# Shaping a minibinder against a Knr4/Smi1-like protein

The target is a Knr4/Smi1-like domain-containing protein from Lactobacillales.

Target sequence: MWLELLEKIERIESGYGEKLNSPINLDKIKSLSKNEINEVKIFIEQEYSRFLTKVNGLDFNGSVLYGLKTDDNCSAEVYDFFEYNNIWHEVEENKPFVFIGENNISWFVHNPSNDEYLELDMPSAEVVEKFNSLDDLLESFLSDAIEYAS

The starting binder, 71 residues in three helices: SRELRRIKREYYEQLQEHPEIYEEFVEILERLRSGELSQEEFLEAYLDFLERNAEIFGELYDYYKEFYERR

Predicted structure:
């Protein structure tokens, strides 16, 4: 379960005097979506909120899961979910995907058209691995982040 | 694909064994993430980086050289 991996990361960060980002309230998630990409908004509200209510994004030694910048947490340490999806969607081949995060070599995405979760090669967008669910993607992402951090 | 996955796994492992080269890659990647480089400019910088280190990353260099030439 990726929650156990997140707790492990929290212990590692605590050893360096760092803290994980505070969780986001569900009510704030619902309020953030005024002019945003509809598929990205839907994914956050229906799926990614499970992660955001535990931690508002993550940057663990260059392994990044996107979070949401809000009025209450205008931190430079949060990689904003909407901002980065806008950046990646400037490339036509990237537009089908909701981008969840990245590490130094890959993007991690959801394809809403077929409900796939994928690791894509950065920059070719070729499929590296498929996952059955967001939970499986997060588990793989966090496991790799821990393994390669040391 | 399985071939790309193998190559990228090996690449990541090699980066961990060469911290000075890894630091150089991170600097290029940060320029992409900041918007300083477009994705096309990033691919050019990345290809140059891999070429300079081809004794270590030769398979990945070959892969992206072909990818770049097909664009």
């Amino acid at each position: 379960m990726w929650l156990e991996l997140l707790e492990k990361i929290e212990r590692i960060e605590s050893g360096y005097g760092e803290k994980l980002n505070s969780p986001i309230n569900l009510d704030k998630i619902k309020s953030l979506s005024k002019n945003e990409i509809n598929e990205v908004k839907i994914f956050i509200e229906q799926e990614y909120s499970r992660f955001l209510t535990k931690v508002n994004g993550l940057d663990f030694n260059g392994s990044v899961l996107y979070g949401l910048k809000t009025d209450d947490n205008c931190s430079a340490e949060v990689y904003d979910f909407f901002e980065y999806n806008n950046i990646w969607h400037e490339v036509e081949e990237n537009k089908p995907f909701v981008f969840i995060g990245e590490n130094n070599i890959s993007w991690f995405v959801h394809n809403p058209s077929n409900d796939e979760y994928l690791e894509l090669d950065m920059p070719s967008a070729e499929v590296v691995e498929k996952f059955n669910s967001l939970d499986d993607l997060l588990e793989s992402f966090l496991s790799d982040a821990i393994e390669y951090a040391s | 694909s399985r071939e790309l996955r193998r190559i990228k796994r090996e690449y990541y492992e090699q980066l961990q064994e060469h911290p000075e080269i890894y630091e150089e890659f991170v600097e290029i990647l940060e320029r992409l993430r900041s918007g300083e480089l477009s994705q096309e400019e990033f691919l050019e910088a990345y290809l140059d980086f891999l070429e300079r280190n081809a004794e270590i990353f030769g398979e990945l260099y070959d892969y992206y050289k072909e990818f770049y030439e097909r664009r």

The target's site combines nonpolar side chains (W88, I105, M122, P123, Y148) with polar and acidic ones (E102, N104, D121, E126, D144). All structures and binding outcomes here are computed predictions, not measurements. Mutations are always in the binder, and each mutant is compared with the current lead, initially the starting design.

## Around target E102 and Y148

R33, in binder helix 2, forms a salt bridge with target E102. Is R33G predicted to bind better, worse or the same as the current lead?

Worse. The mutant cannot be placed reliably. Glycine has no side chain to pair with the glutamate and may also loosen the helix.

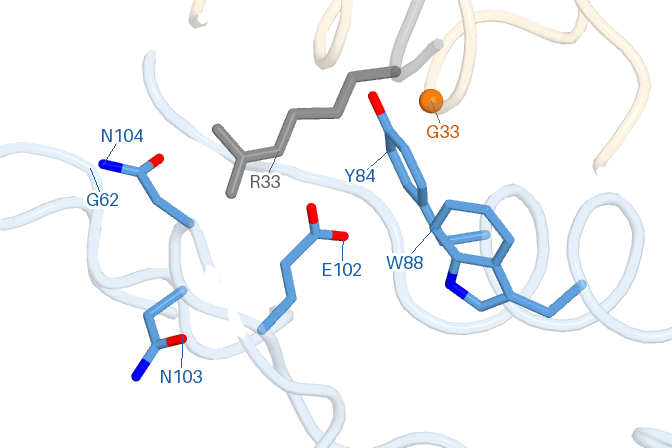
R33G, with the old side chain gray, the new residue orange and target residues, including Y84, W88 and E102, blue. Only one of the repeated predictions is pictured each time, with dashes for its possible hydrogen bonds; the text counts only contacts that most of the models share.

L4Q+R33L+Q39W changes that arginine, L4 (against target D121 and V128) and Q39 (against target V91 and W107, hydrogen-bonded to N94). Should this mutant bind less or more avidly?

Less avidly, by prediction, with no dependable pose. Losing the salt bridge may contribute, but the mutations are not separated.

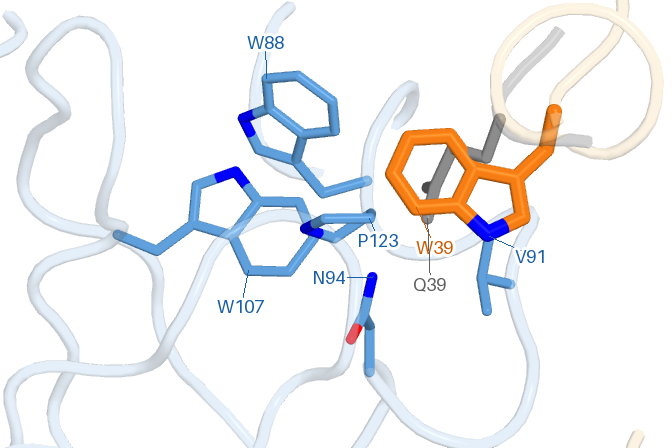
Q39W beside target V91, N94 and W107.

Q16, in binder helix 1, hydrogen-bonds to the backbone of target Y148. Does Q16I improve predicted affinity?

No, it stays about level, and the lead is unchanged. Isoleucine makes no lasting contact, suggesting that this hydrogen bond is worth little.

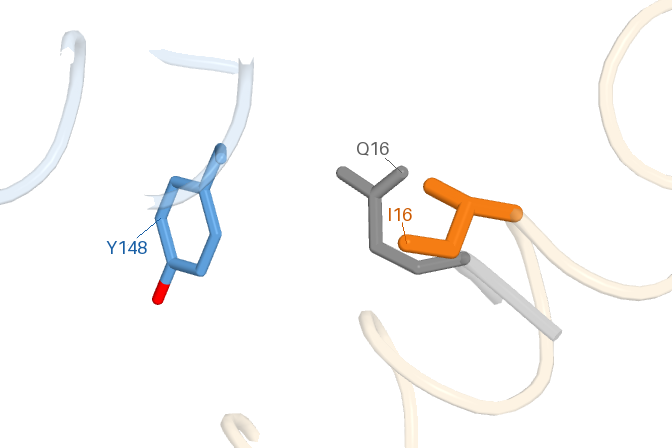
Q16I beside target Y148.

## Around target I105 and P123

Binder Y12 rests on target I105 and Y148, binder Y46 rests on target P123, and binder L60 has no steady partner. Does Y12R+Y46Q+L60I bring stronger predicted binding?

Yes, far stronger, and this becomes the current lead. R12 keeps the tyrosine's partners, adds target N103 and hydrogen-bonds to target S63. Q46 only grazes the target, and I60 stays clear. Arginine's long stem and polar tip plausibly suit this mixed surface, though the credit cannot be assigned to one mutation.

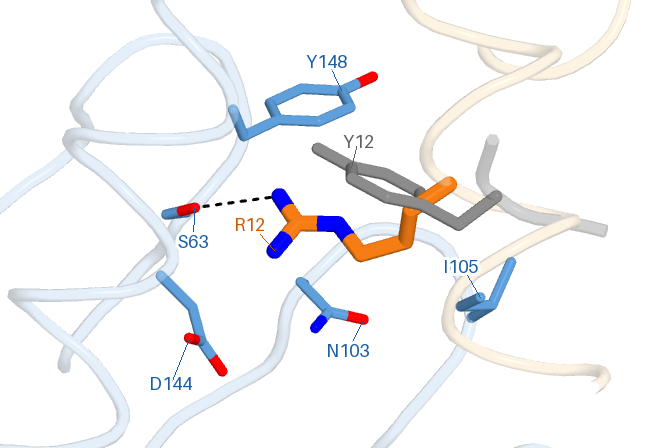
Y12R among target S63, N103, I105 and Y148.

Binder K8 forms a salt bridge with target D121, hydrogen-bonds to the I105 backbone and lies against I105 and V128. Is K8F expected to bind more tightly?

No, far less tightly, and its placement is uncertain. Phenylalanine offers neither charge nor a hydrogen-bond donor, probably leaving those polar groups unsatisfied.

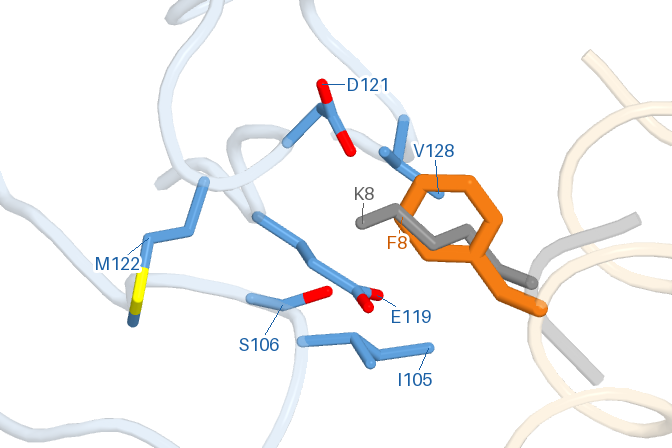
K8F near target I105, D121 and V128.

R12P+F42Y+Y64R replaces the new arginine, F42 (against target P123) and Y64 (hydrogen-bonded to target D121). Is modelled binding better, worse or the same?

Far worse, and no trustworthy pose emerges. Proline probably disrupts helix 1 as well as removing the arginine's contacts, but the other mutations may also hurt.

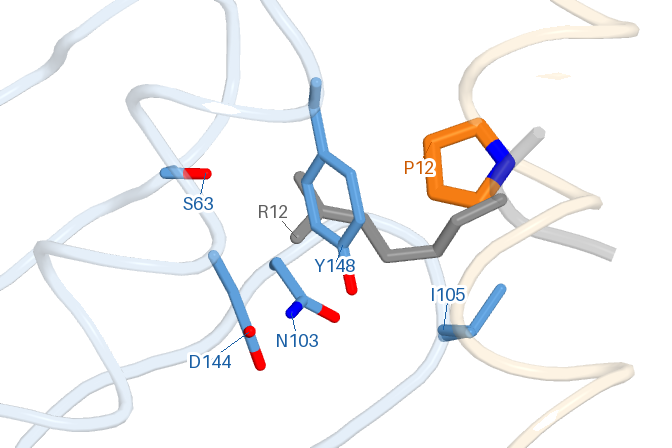
R12P near target S63, I105 and Y148.

## The face of binder helix 2

In the current lead, R33 leans on target Y84 while pairing with E102. With R33L alone, should the binder hold on less or more avidly?

Far less avidly, in a prediction that gives no reliable pose. Leucine favors helices, so the missing charge and reach are likelier causes than a weakened helix.

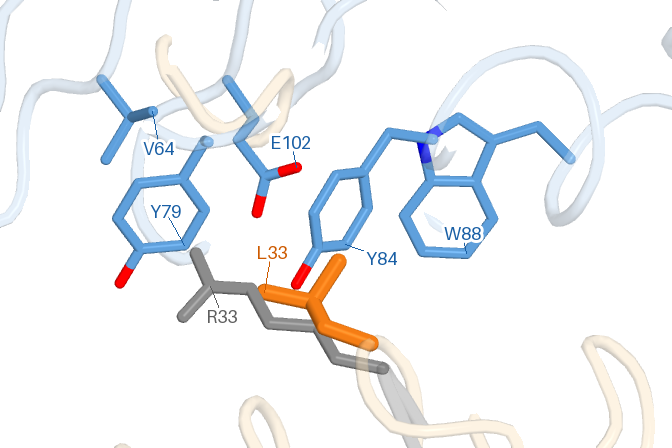
R33L, laid onto the earlier design's pose, near target Y84, W88 and E102.

Binder V26 makes no consistent contact with the target. Does V26M improve computed affinity?

Yes, and M26 is carried forward. Its longer, flexible side chain reaches target N104, which may explain the gain. Binder R12 also trades target S63 for a hydrogen bond to N104 and a salt bridge with D144.

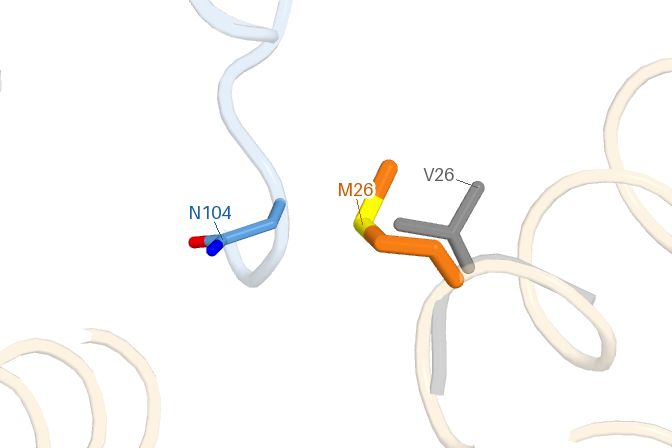
V26M beside target N104.

Binder Q16 touches and hydrogen-bonds to target Y148, Y22 skims target N61, N104 and Y148, and L32 sits against target W88 and M122. Does Q16W+Y22F+L32I strengthen predicted binding?

No, it weakens greatly. W16 meets target Y148 without the hydrogen bond, F22 rests on target N104, and I32 loses target M122. Binder R12 also loses its hydrogen bonds to target N104 and Y148, so the damage may be shared.

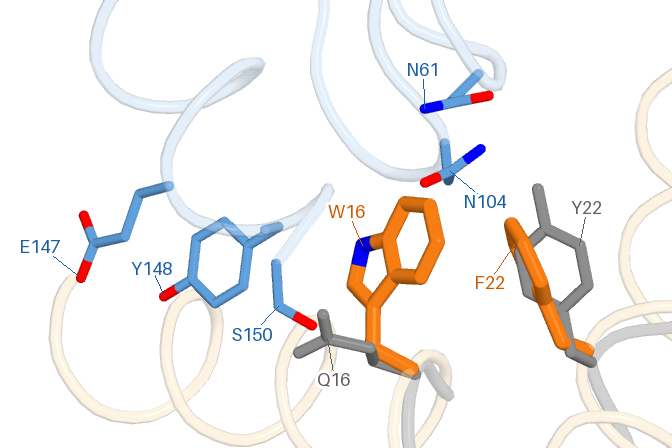
Q16W+Y22F near target N61, N104 and Y148.

L4A+L29V+L32K replaces binder leucines that touch the target at E126 and V128, at N104, and at W88 and M122, respectively. Is this mutant predicted to bind more tightly?

No, far less tightly, without a settled pose. Smaller side chains probably leave gaps, while lysine brings a charge to a nonpolar patch.

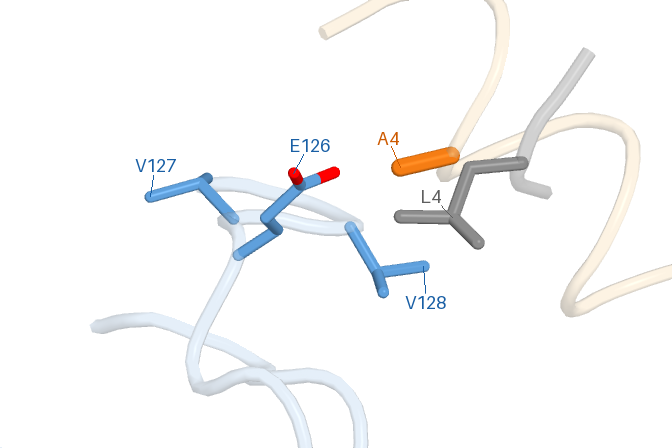
L4A beside target E126, V127 and V128.

## Across binder helices 2 and 3

Binder R33 engages target Y84 and E102, F67 lies on target S124 and E126, and Y68 touches target S124 and hydrogen-bonds to D121. Is R33H+F67K+Y68F better, worse or the same for predicted binding?

Worse. H33 hydrogen-bonds to target E102 without a salt bridge, and F68 loses steady contact. K67 gains salt bridges with target D121 and E126, apparently too little to compensate.

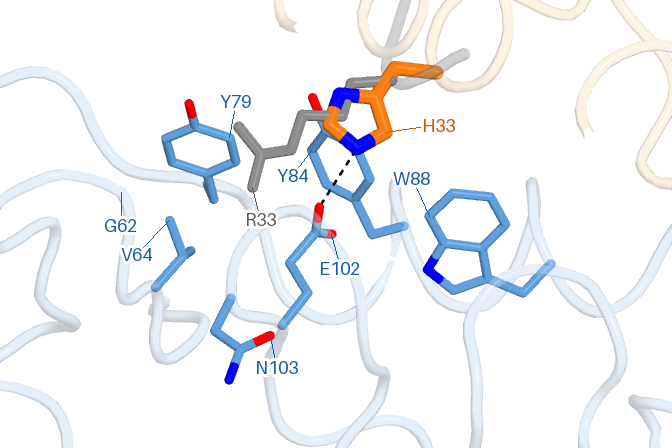
R33H among target Y84, W88 and E102.

L4M+R33A+Q39W alters the same arginine, L4 (on target E126 and V128) and Q39 (on target V91 and W107, hydrogen-bonded to W88 and N94). Is it expected to bind less or more avidly?

Far less avidly. M4 lies on target D121 and V128, and W39 spreads over target W88, V91, W107 and P123, but A33 hardly reaches the target. Extra nonpolar contact seems a poor exchange for the lost polar bonds.

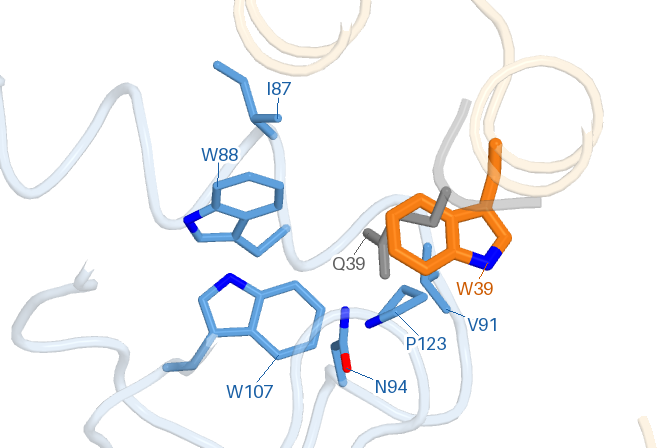
Q39W among target W88, V91, W107 and P123.

Q46, in binder helix 3, only brushes target M122 and P123. Does Q46D improve predicted affinity?

No, it drops sharply. D46 has no stable contact, and binder R12 loses its salt bridge with target D144. The local contacts do not explain so large a fall; repulsion from the acidic site or aspartate's poor helix propensity might.

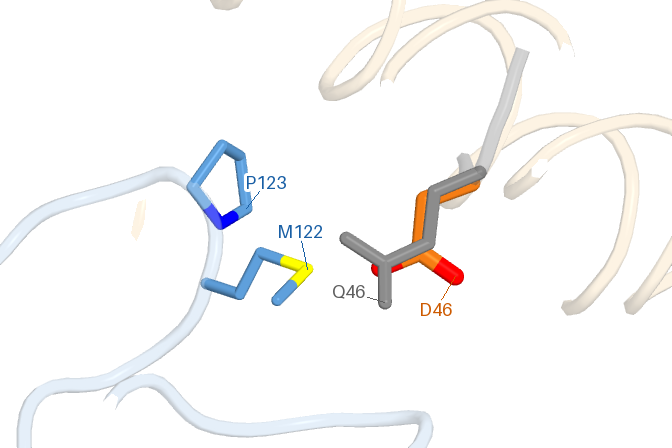
Q46D near target M122 and P123.

R33V puts a short, branched side chain in place of the arginine paired with target E102. Does stronger modelled binding result?

No, it weakens. Valine settles against target Y84 and W88, while binder R12 loses its bonds to target N104, D144 and Y148. Nonpolar contact again seems unable to replace the salt bridge.

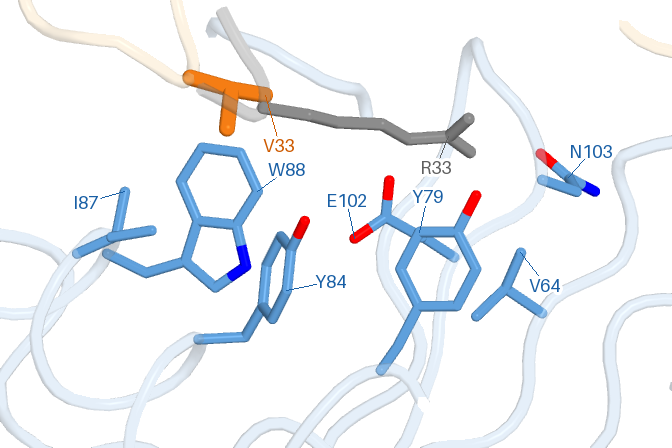
R33V among target Y84, W88 and E102.

Binder F67 lies against target S124 and E126. Is F67Y predicted to bind more tightly?

Yes, and it becomes the current lead. Y67 still touches target S124, and binder Q39 gains a hydrogen bond to the target's P123 backbone. The new hydroxyl shows no bond to the target, so the cause is unclear.

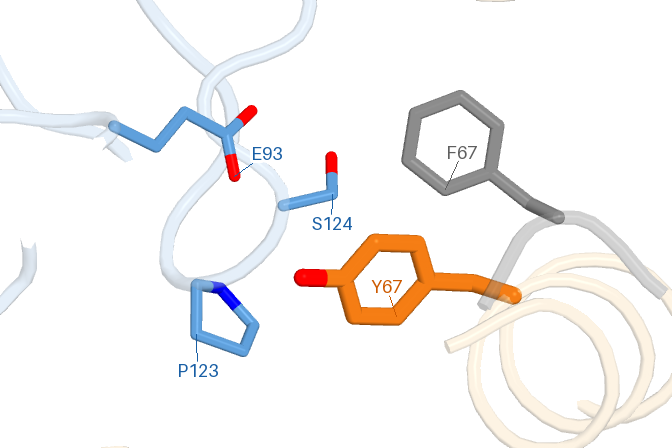
F67Y, with the old binder laid onto the new pose, near target E93, P123 and S124.

## Around target N104, W88 and P123

Binder F25 covers target N104 and I105, while H18, in a loop, and E27, in helix 2, have no regular target partners. Is predicted binding better, worse or the same with H18N+F25Y+E27R?

Better, and all three are kept. Y25 preserves the ring's contacts and adds a hydrogen bond to the target's N104 backbone. That is a plausible cause, although N18 and R27, still out of contact, could help indirectly.

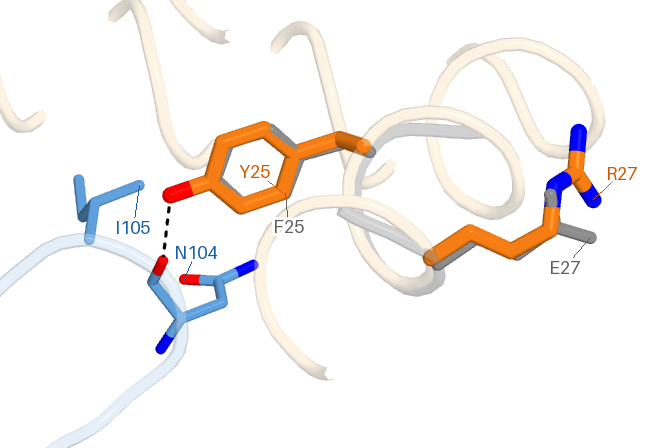
F25Y+E27R with target N104 and I105.

Binder L32 spans target W88 and M122. Should L32I alone bind less or more avidly?

Far less avidly, by prediction. I32 keeps target W88 but loses M122, as in the earlier triple mutant, and binder R12 loses target D144. Branching nearer the backbone probably spoils the fit.

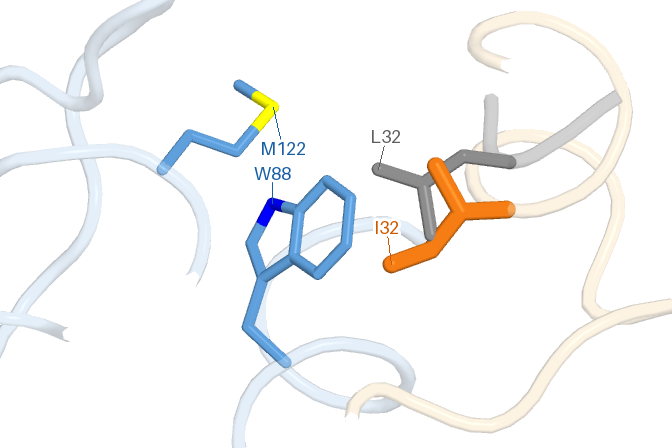
L32I beside target W88 and M122.

Binder F42 rests its ring on target P123. Does F42L improve computed affinity?

No, it falls steeply. Leucine still touches the proline, but binder R12 loses contacts with target N103, D144 and Y148. The larger ring may help seat the whole binder.

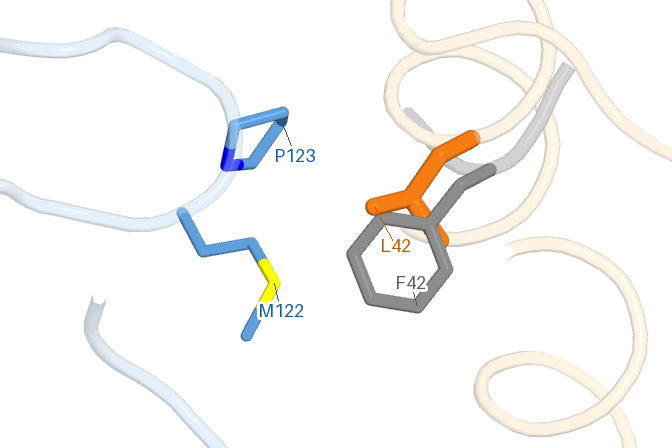
F42L beside target M122 and P123.

## The whole interface

The best design carries Y12R+H18N+F25Y+V26M+E27R+Y46Q+L60I+F67Y. It is predicted to bind far better than the start, with a confidently modelled interface.

Final sequence: SRELRRIKREYREQLQENPEIYEEYMRILERLRSGELSQEEFLEAQLDFLERNAEIFGEIYDYYKEYYERR

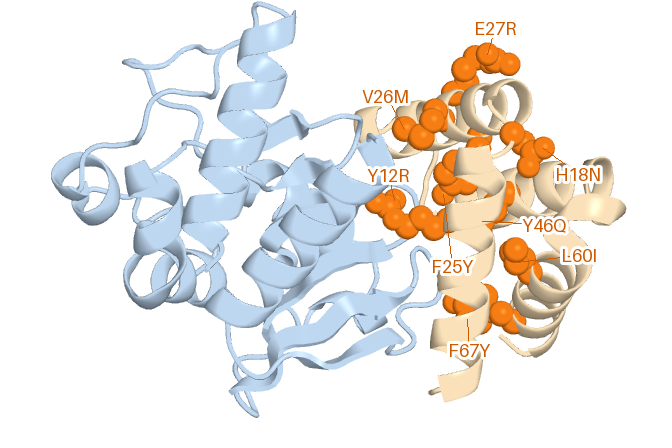
The final complex, with the target pale blue, the binder pale orange and side chains that differ from the start as orange spheres.

The predictions favor long, positive binder side chains opposite the target's acids: K8 for D121, R12 for D144 and R33 for E102. They also favor exact nonpolar shapes, with leucine at binder position 32 against target W88 and M122, and phenylalanine at 42 against target P123. Methionine at binder position 26 and tyrosine at 67 help, as tyrosine at 25 probably does, although the methionine's contact does not persist in the final model.

They disfavor replacing binder K8 or R33, placing aspartate at 46, and treating similar hydrophobic residues as interchangeable at 32 or 42.